# Reading a minibinder interface on an MmcQ/YjbR protein

The target is a streptococcal DNA-binding protein of the MmcQ/YjbR family, possibly represented here by a single domain. The site spans strands, neighbouring loops and the C-terminal tail, and the binder is a helical protein of 75 residues.

Target sequence: MKAQDKIEFCKEVGQSLPGAKVYFRDGWDCFYFDLEGKYFAMMGVDEDAYITLKNNPDKNEELRQVYSDVIRPGYYTSKKHWNSIDLHAEEITSNMLEQLIKESYNLVFATLTKKGIVCLKQMKL

Starting binder: QSLEEEIQELIKKLSDSEREQVRDFAEPLFRMYEDPNSEIDEETIEELREHLRRKFGNSIPGRILLLIIEMLFVN

At the outset, binder helix 2 lies across target R25, W28 and Y39. Helix 3 meets the target loops at D26–D29 and Y76–K79, while helices 1, 2 and 4 gather around the tail at M123–L125. Nothing has been assayed: all structures and effects on binding are a model's predictions. Each design is compared with the parent sequence, meaning the best one so far.

## Around target W28

P28M gives a large predicted loss. The binder's proline in helix 2 nestles against target R25, W28, Y32 and Y39, whereas the methionine variant cannot be placed with confidence. A compact ring probably suits this aromatic surface better than a long, flexible chain.

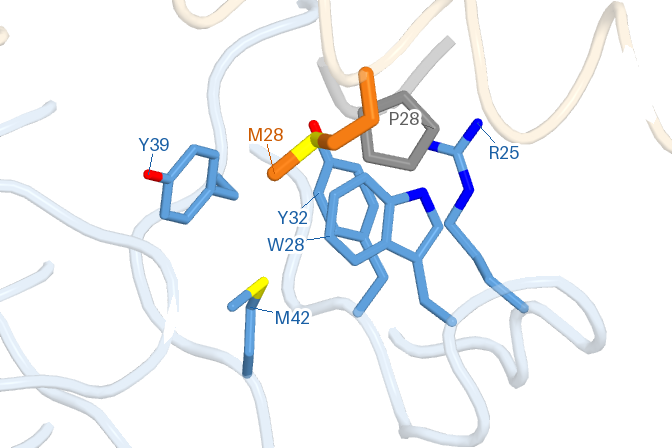
P28M beside target R25, W28, Y32 and Y39, with the old side chain in gray, the new one in orange and target residues in blue. Here and below, any dashes link polar atoms that lie close in one sampled model; only those that persist from model to model count as bonds in the text.

K55I ranks lower. In helix 3, the binder's lysine hydrogen-bonds to the backbone of target D26, rests on G27 and forms a salt bridge with D29. Isoleucine can supply neither polar interaction, which may be why no reliable pose emerges.

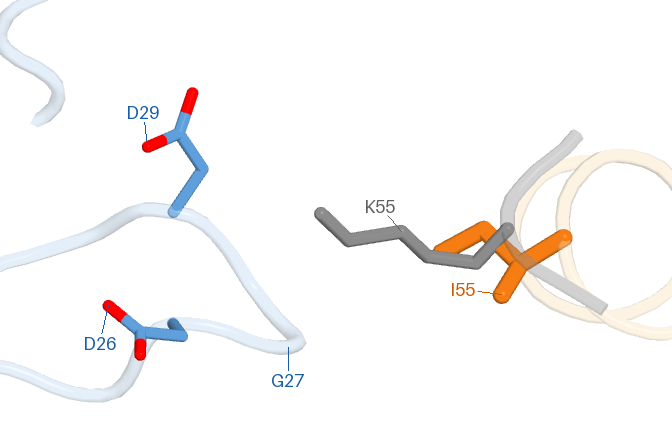
K55I with target D26, G27 and D29.

Q8E/P28Y ranks far lower. Binder Q8, in helix 1, touches target M123 and hydrogen-bonds to its backbone, a donor role that glutamate cannot fill. Tyrosine brings a much bigger ring to the proline's position. The pose is uncertain and blame cannot be divided, though crowding at binder position 28 would fit the methionine result too.

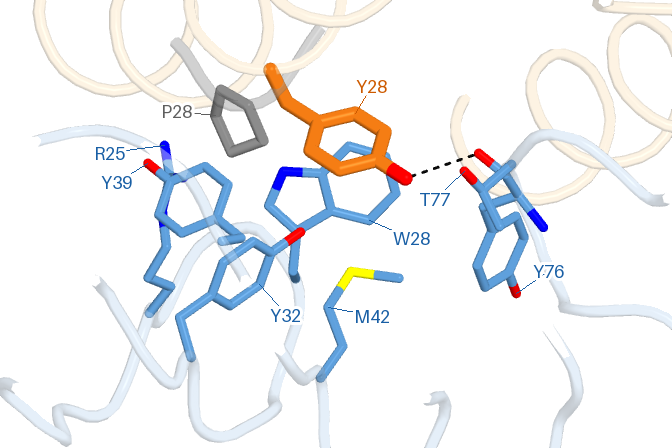
P28Y with target R25, W28, Y32 and Y39.

For L48A/H51L, the model predicts a large loss. Both helix 3 residues originally lie against target W28 and Y76, and the histidine also hydrogen-bonds to Y76 and the G27 backbone. Alanine removes bulk and leucine removes polar atoms. Either could matter, but there is no trustworthy pose to inspect.

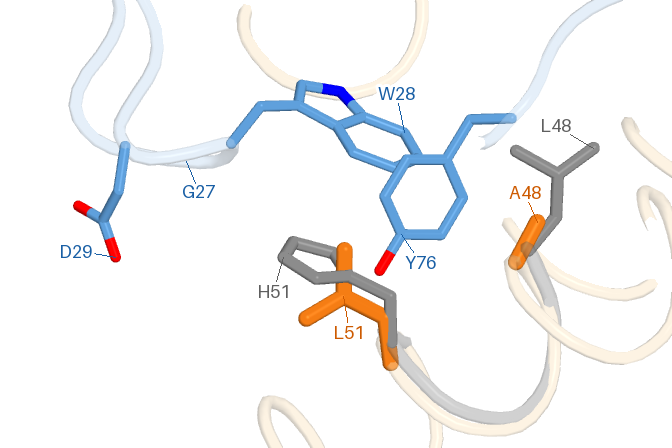
L48A/H51L with target G27, W28 and Y76.

## The tail and the aromatic surface

M71Y leaves the ranking essentially unchanged and is not kept. Both side chains reach from helix 4 to target M123. Nearby, binder Q8 shifts its backbone hydrogen bond from target M123 to Q122, and binder I11 picks up M123. This edge appears able to rearrange around a ring without profiting from it.

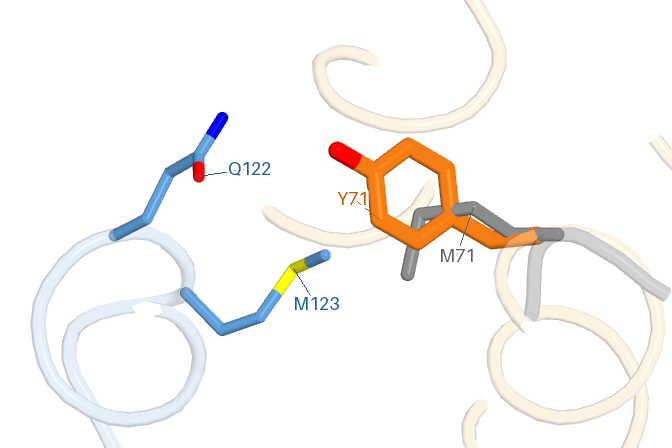
M71Y with target Q122 and M123.

V22S/L48Y gives a predicted gain and becomes the parent sequence. Serine in helix 2 only grazes target L125, which valine packed against. Tyrosine preserves the leucine's contacts with target W28 and Y76 and adds a hydrogen bond to the Y76 backbone. Binder M32 also settles against target T77 and W82, while binder K55 lifts off G27. A ring with a polar tip is a plausible source of the gain, but the mutations are not tested separately.

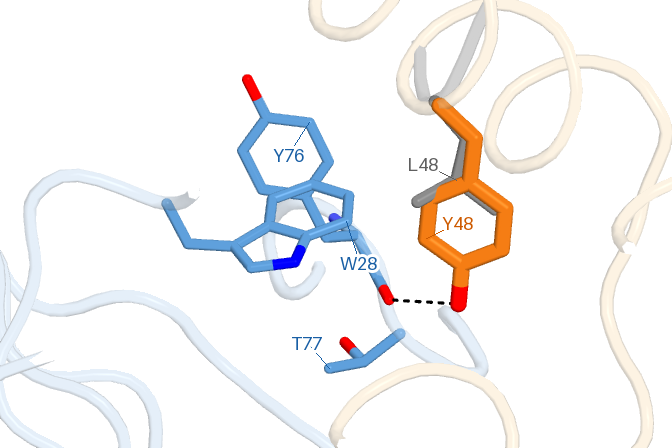
L48Y with target W28, Y76 and T77.

F25I ranks higher and is carried forward. At this helix 2 position, both residues lie against target G27 and W28 and make a backbone hydrogen bond to W28. Binder K55 regains its contact with target G27. The smaller side chain may fit the loop more comfortably, although the contacts say little about why.

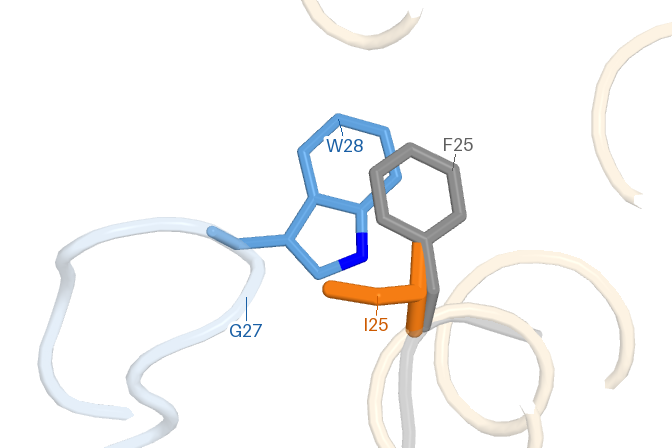
F25I with target G27 and W28.

## Helix 2 and the neighbouring loops

With R31T comes a predicted gain, and threonine joins the parent sequence. The binder's arginine has a salt bridge with target D34, a hydrogen bond to the G37 backbone and packing against G37 and Y39, but it also sits near the positive R25. Threonine keeps only the Y39 contact. Relief of charge repulsion may outweigh everything surrendered, so a richer set of contacts need not be a better one.

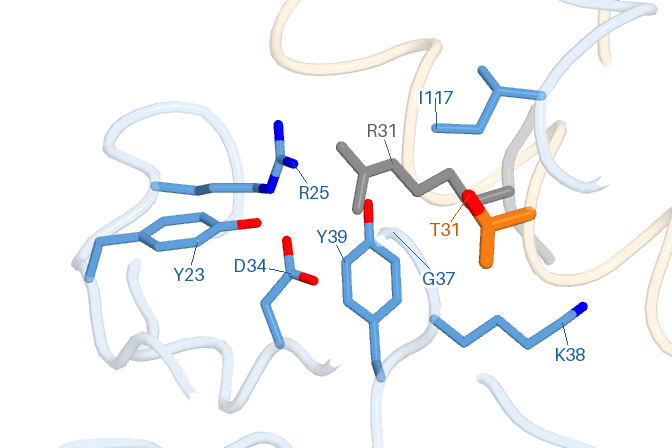
R31T with target R25, D34, G37 and Y39.

F30M ranks lower. From helix 2, the binder's phenylalanine covers target C119, L120 and M123, while methionine finds no lasting contact. Both are hydrophobic, which suggests that the broad, rigid shape of the ring matters here.

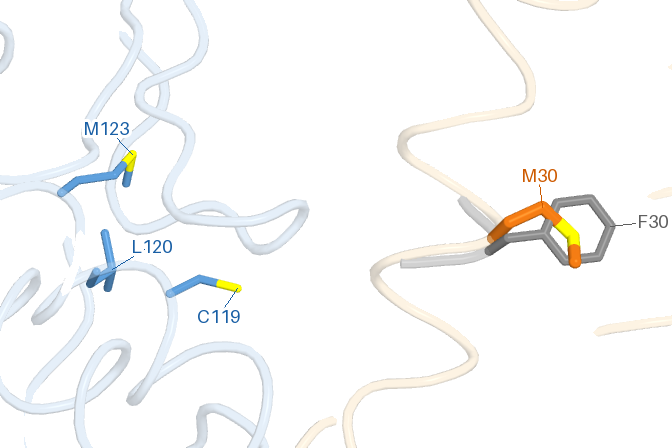
F30M with target C119, L120 and M123.

T44S brings a large predicted loss. The helix 3 threonine packs against target Y76 and T77 and hydrogen-bonds to K79 and the T77 backbone. Serine retains the Y76 contact and the backbone bond, but loses the rest. Other contacts go too, including the salt bridge from binder E39 to target K80, though binder L52 now reaches W28. Threonine's methyl group probably both fills space and orients the hydroxyl.

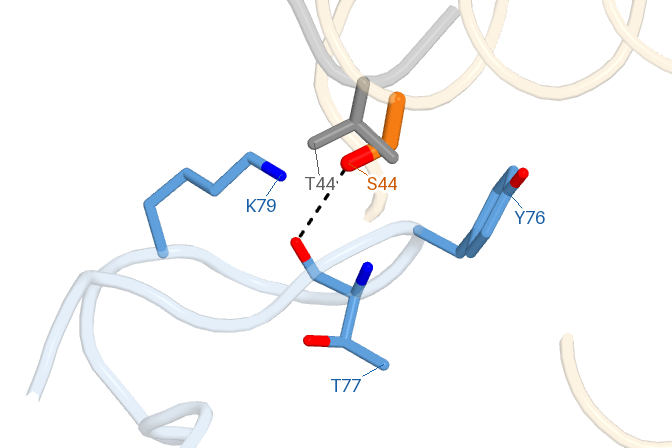
T44S with target Y76, T77 and K79.

The reversion I25F ranks lower. Contacts with target G27 and W28 stay the same, while binder H51 gains a hydrogen bond to target Y76 and binder K55 gains packing on D29. These additions do not explain a loss, but the comparison favors isoleucine in both directions.

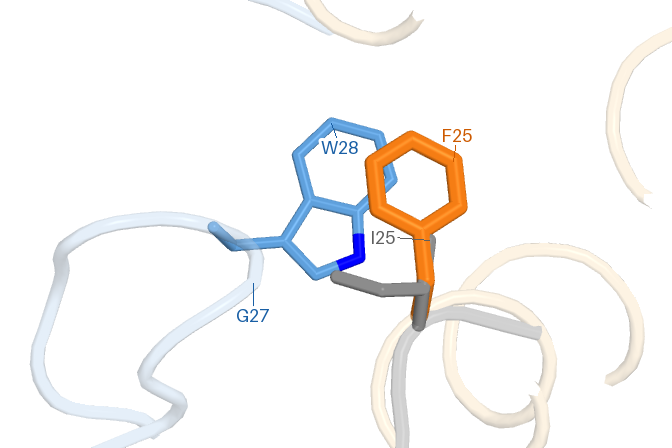
I25F with target G27 and W28.

E34F produces no clear predicted change, so glutamate stays. In the parent sequence this helix 2 residue touches target C119, and phenylalanine extends that to K115 and G116. Several small contacts appear elsewhere, while binder E27 stops packing on target R25. Covering more of this rim seems to bring no net benefit.

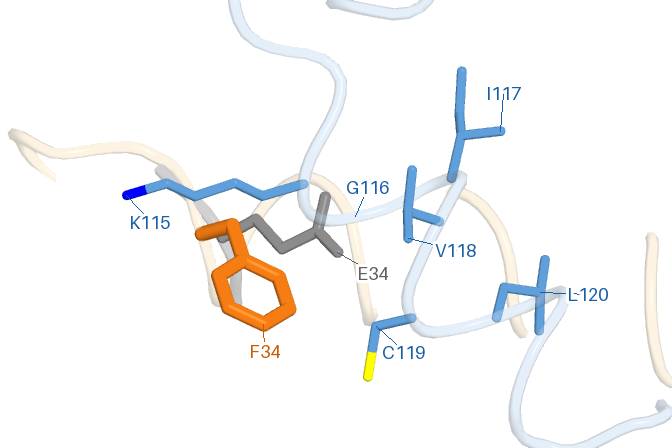
E34F with target K115, G116 and C119.

E27S ranks lower. The binder's glutamate, also in helix 2, lies against target R25 and L120 and pairs with the charge of R25. Serine merely brushes R25 and G37. New contacts from binder T31 and P36 apparently cannot make up for this. As with binder position 31, the result suggests that charge near target R25 matters.

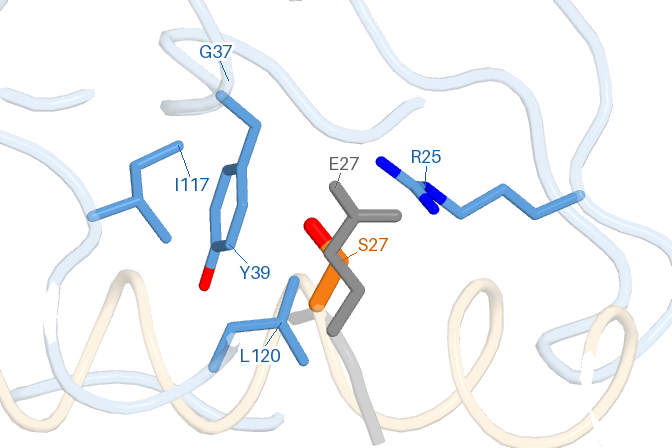
E27S with target R25, G37 and L120.

F30M/N37D/Y48L is a predicted loss. Binder M30 holds only target M123, and L48 gives up tyrosine's hydrogen bond to the Y76 backbone. In the binder's loop, D37 keeps asparagine's contacts with target H81 and adds a salt bridge with K54. Binder I7, D24 and E27 lose packing as well. Because F30M already ranks lower alone, this design cannot tell us whether the aspartate helps.

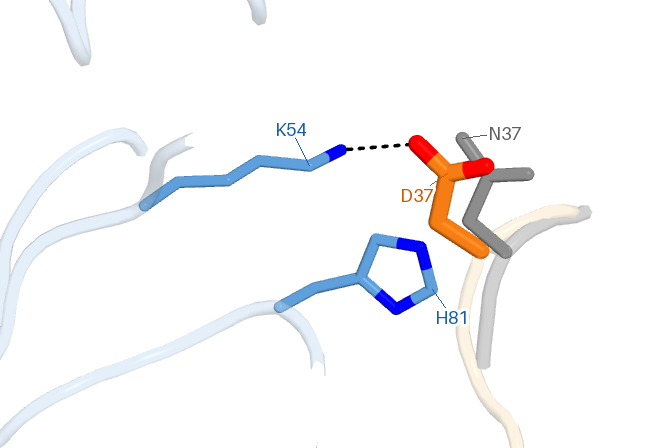
N37D with target K54 and H81.

## The two ends of the interface

I11V/K55A ranks far lower. Valine shortens the helix 1 side chain that meets target L125, and alanine removes the lysine that engages target D26, G27 and D29. No dependable pose remains. The result agrees with K55I, but the share owed to valine is unknown.

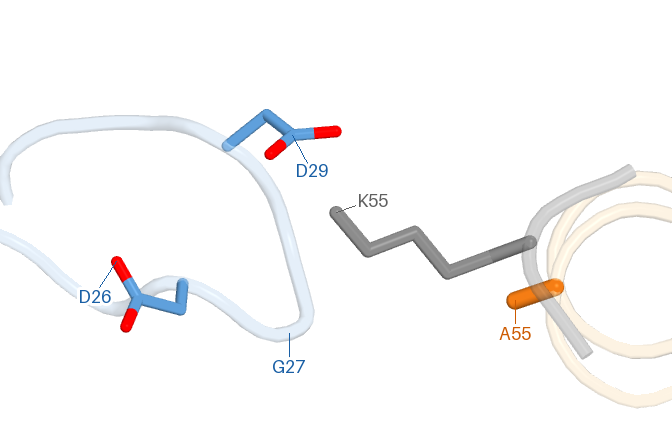
K55A with target D26, G27 and D29.

I7V gives a predicted loss. Isoleucine in helix 1 reaches target M123, and valine, one carbon smaller, makes no stable contact. Packing against the tail seems to depend on that extra reach.

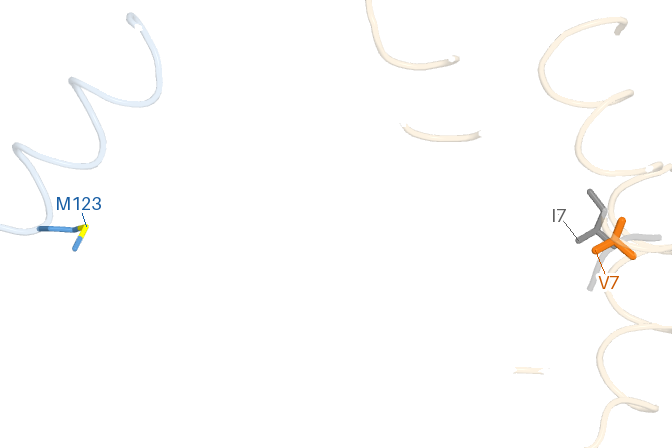
I7V with target M123.

R23Y also ranks lower. The helix 2 arginine lies along target L125 and hydrogen-bonds to its backbone, while tyrosine has no persistent partner. Binder I7, Q8 and I11 lose contacts with the tail too. Arginine may therefore hold the end of the target chain where helix 1 can meet it.

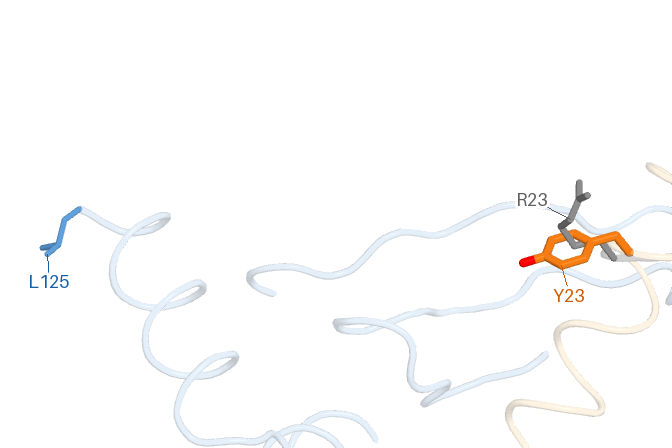
R23Y with target L125.

## Helix 2 and the loop that follows it

F30Y/T31S/E39D ranks higher and becomes the parent sequence. Binder Y30 trades phenylalanine's contacts for packing on target Q122 and a hydrogen bond to the M123 backbone. Binder S31 stays against target Y39 and adds a hydrogen bond to the G37 backbone, still without arginine's charge. In the loop, binder D39 preserves the salt bridge with target K80. Binder E27 loses its packing on target R25. The new hydrogen bonds offer a reasonable explanation, but no single mutation can take the credit.

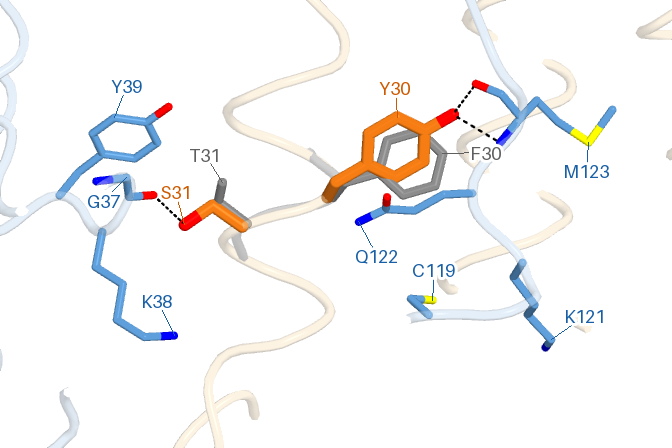
F30Y/T31S with target G37, Y39, Q122 and M123.

M32L/D41N leads to a large predicted loss. Methionine in helix 2 rests on target T77, whereas leucine only skims Y76. Loop position 41 of the binder has little contact with target K79 as either residue, although the mutation removes a nearby negative charge. Binder R19, R23 and D24 lose contacts farther away. The branched leucine may disturb how the binder sits, but neither mutation is isolated.

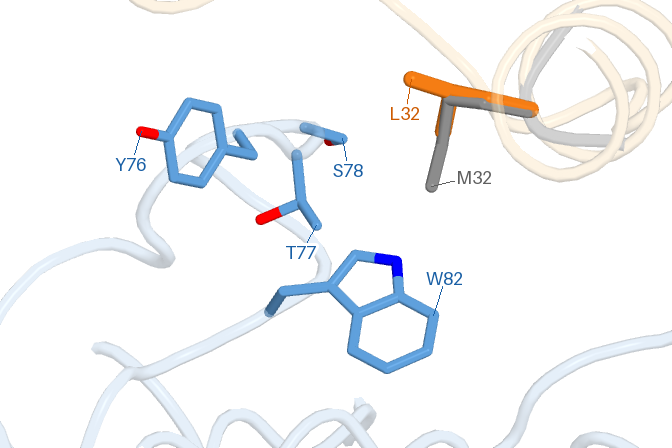
M32L with target Y76, T77, S78 and W82.

## What this target wants from a binder

The best design comes from F30Y/T31S/E39D. Relative to the start it carries V22S/F25I/F30Y/R31S/E39D/L48Y, ranks far higher and has a confidently modelled interface.

Final binder: QSLEEEIQELIKKLSDSEREQSRDIAEPLYSMYEDPNSDIDEETIEEYREHLRRKFGNSIPGRILLLIIEMLFVN

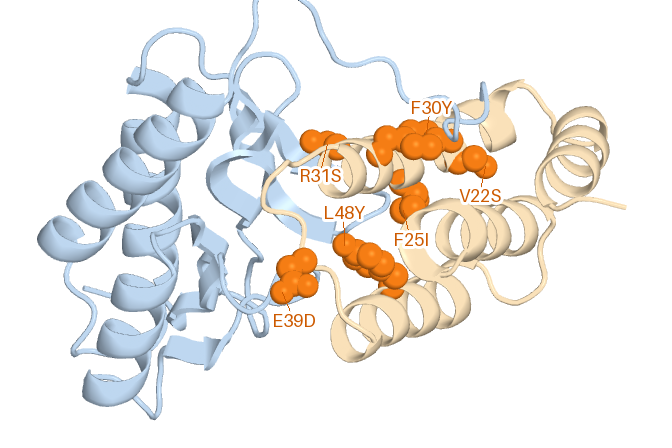
The final complex, with the target in pale blue, the binder in pale orange and side chains that differ from the start as orange spheres.

Around target W28 and Y76, the predictions favor closely fitted side chains: compact proline at binder position 28, isoleucine over phenylalanine at 25, and threonine over serine at 44. Binder Y48, H51 and M32 complete this surface, though their support comes only from combined mutations.

For charge, the predictions favor binder K55 facing target D29, binder E27 facing target R25, and a small, neutral hydroxyl side chain at binder position 31. At the target's tail they favor the reach of binder I7, the backbone hydrogen bond of R23 and an aromatic ring at 30. Extra aromatic bulk at binder positions 34 and 71 makes little predicted difference.

The changes to avoid, on these predictions, are enlarging binder P28, trimming I7 or T44, stripping the charge from E27 or K55, and placing arginine beside target R25. Added contacts alone are a poor guide, since fit and charge appear to count for more.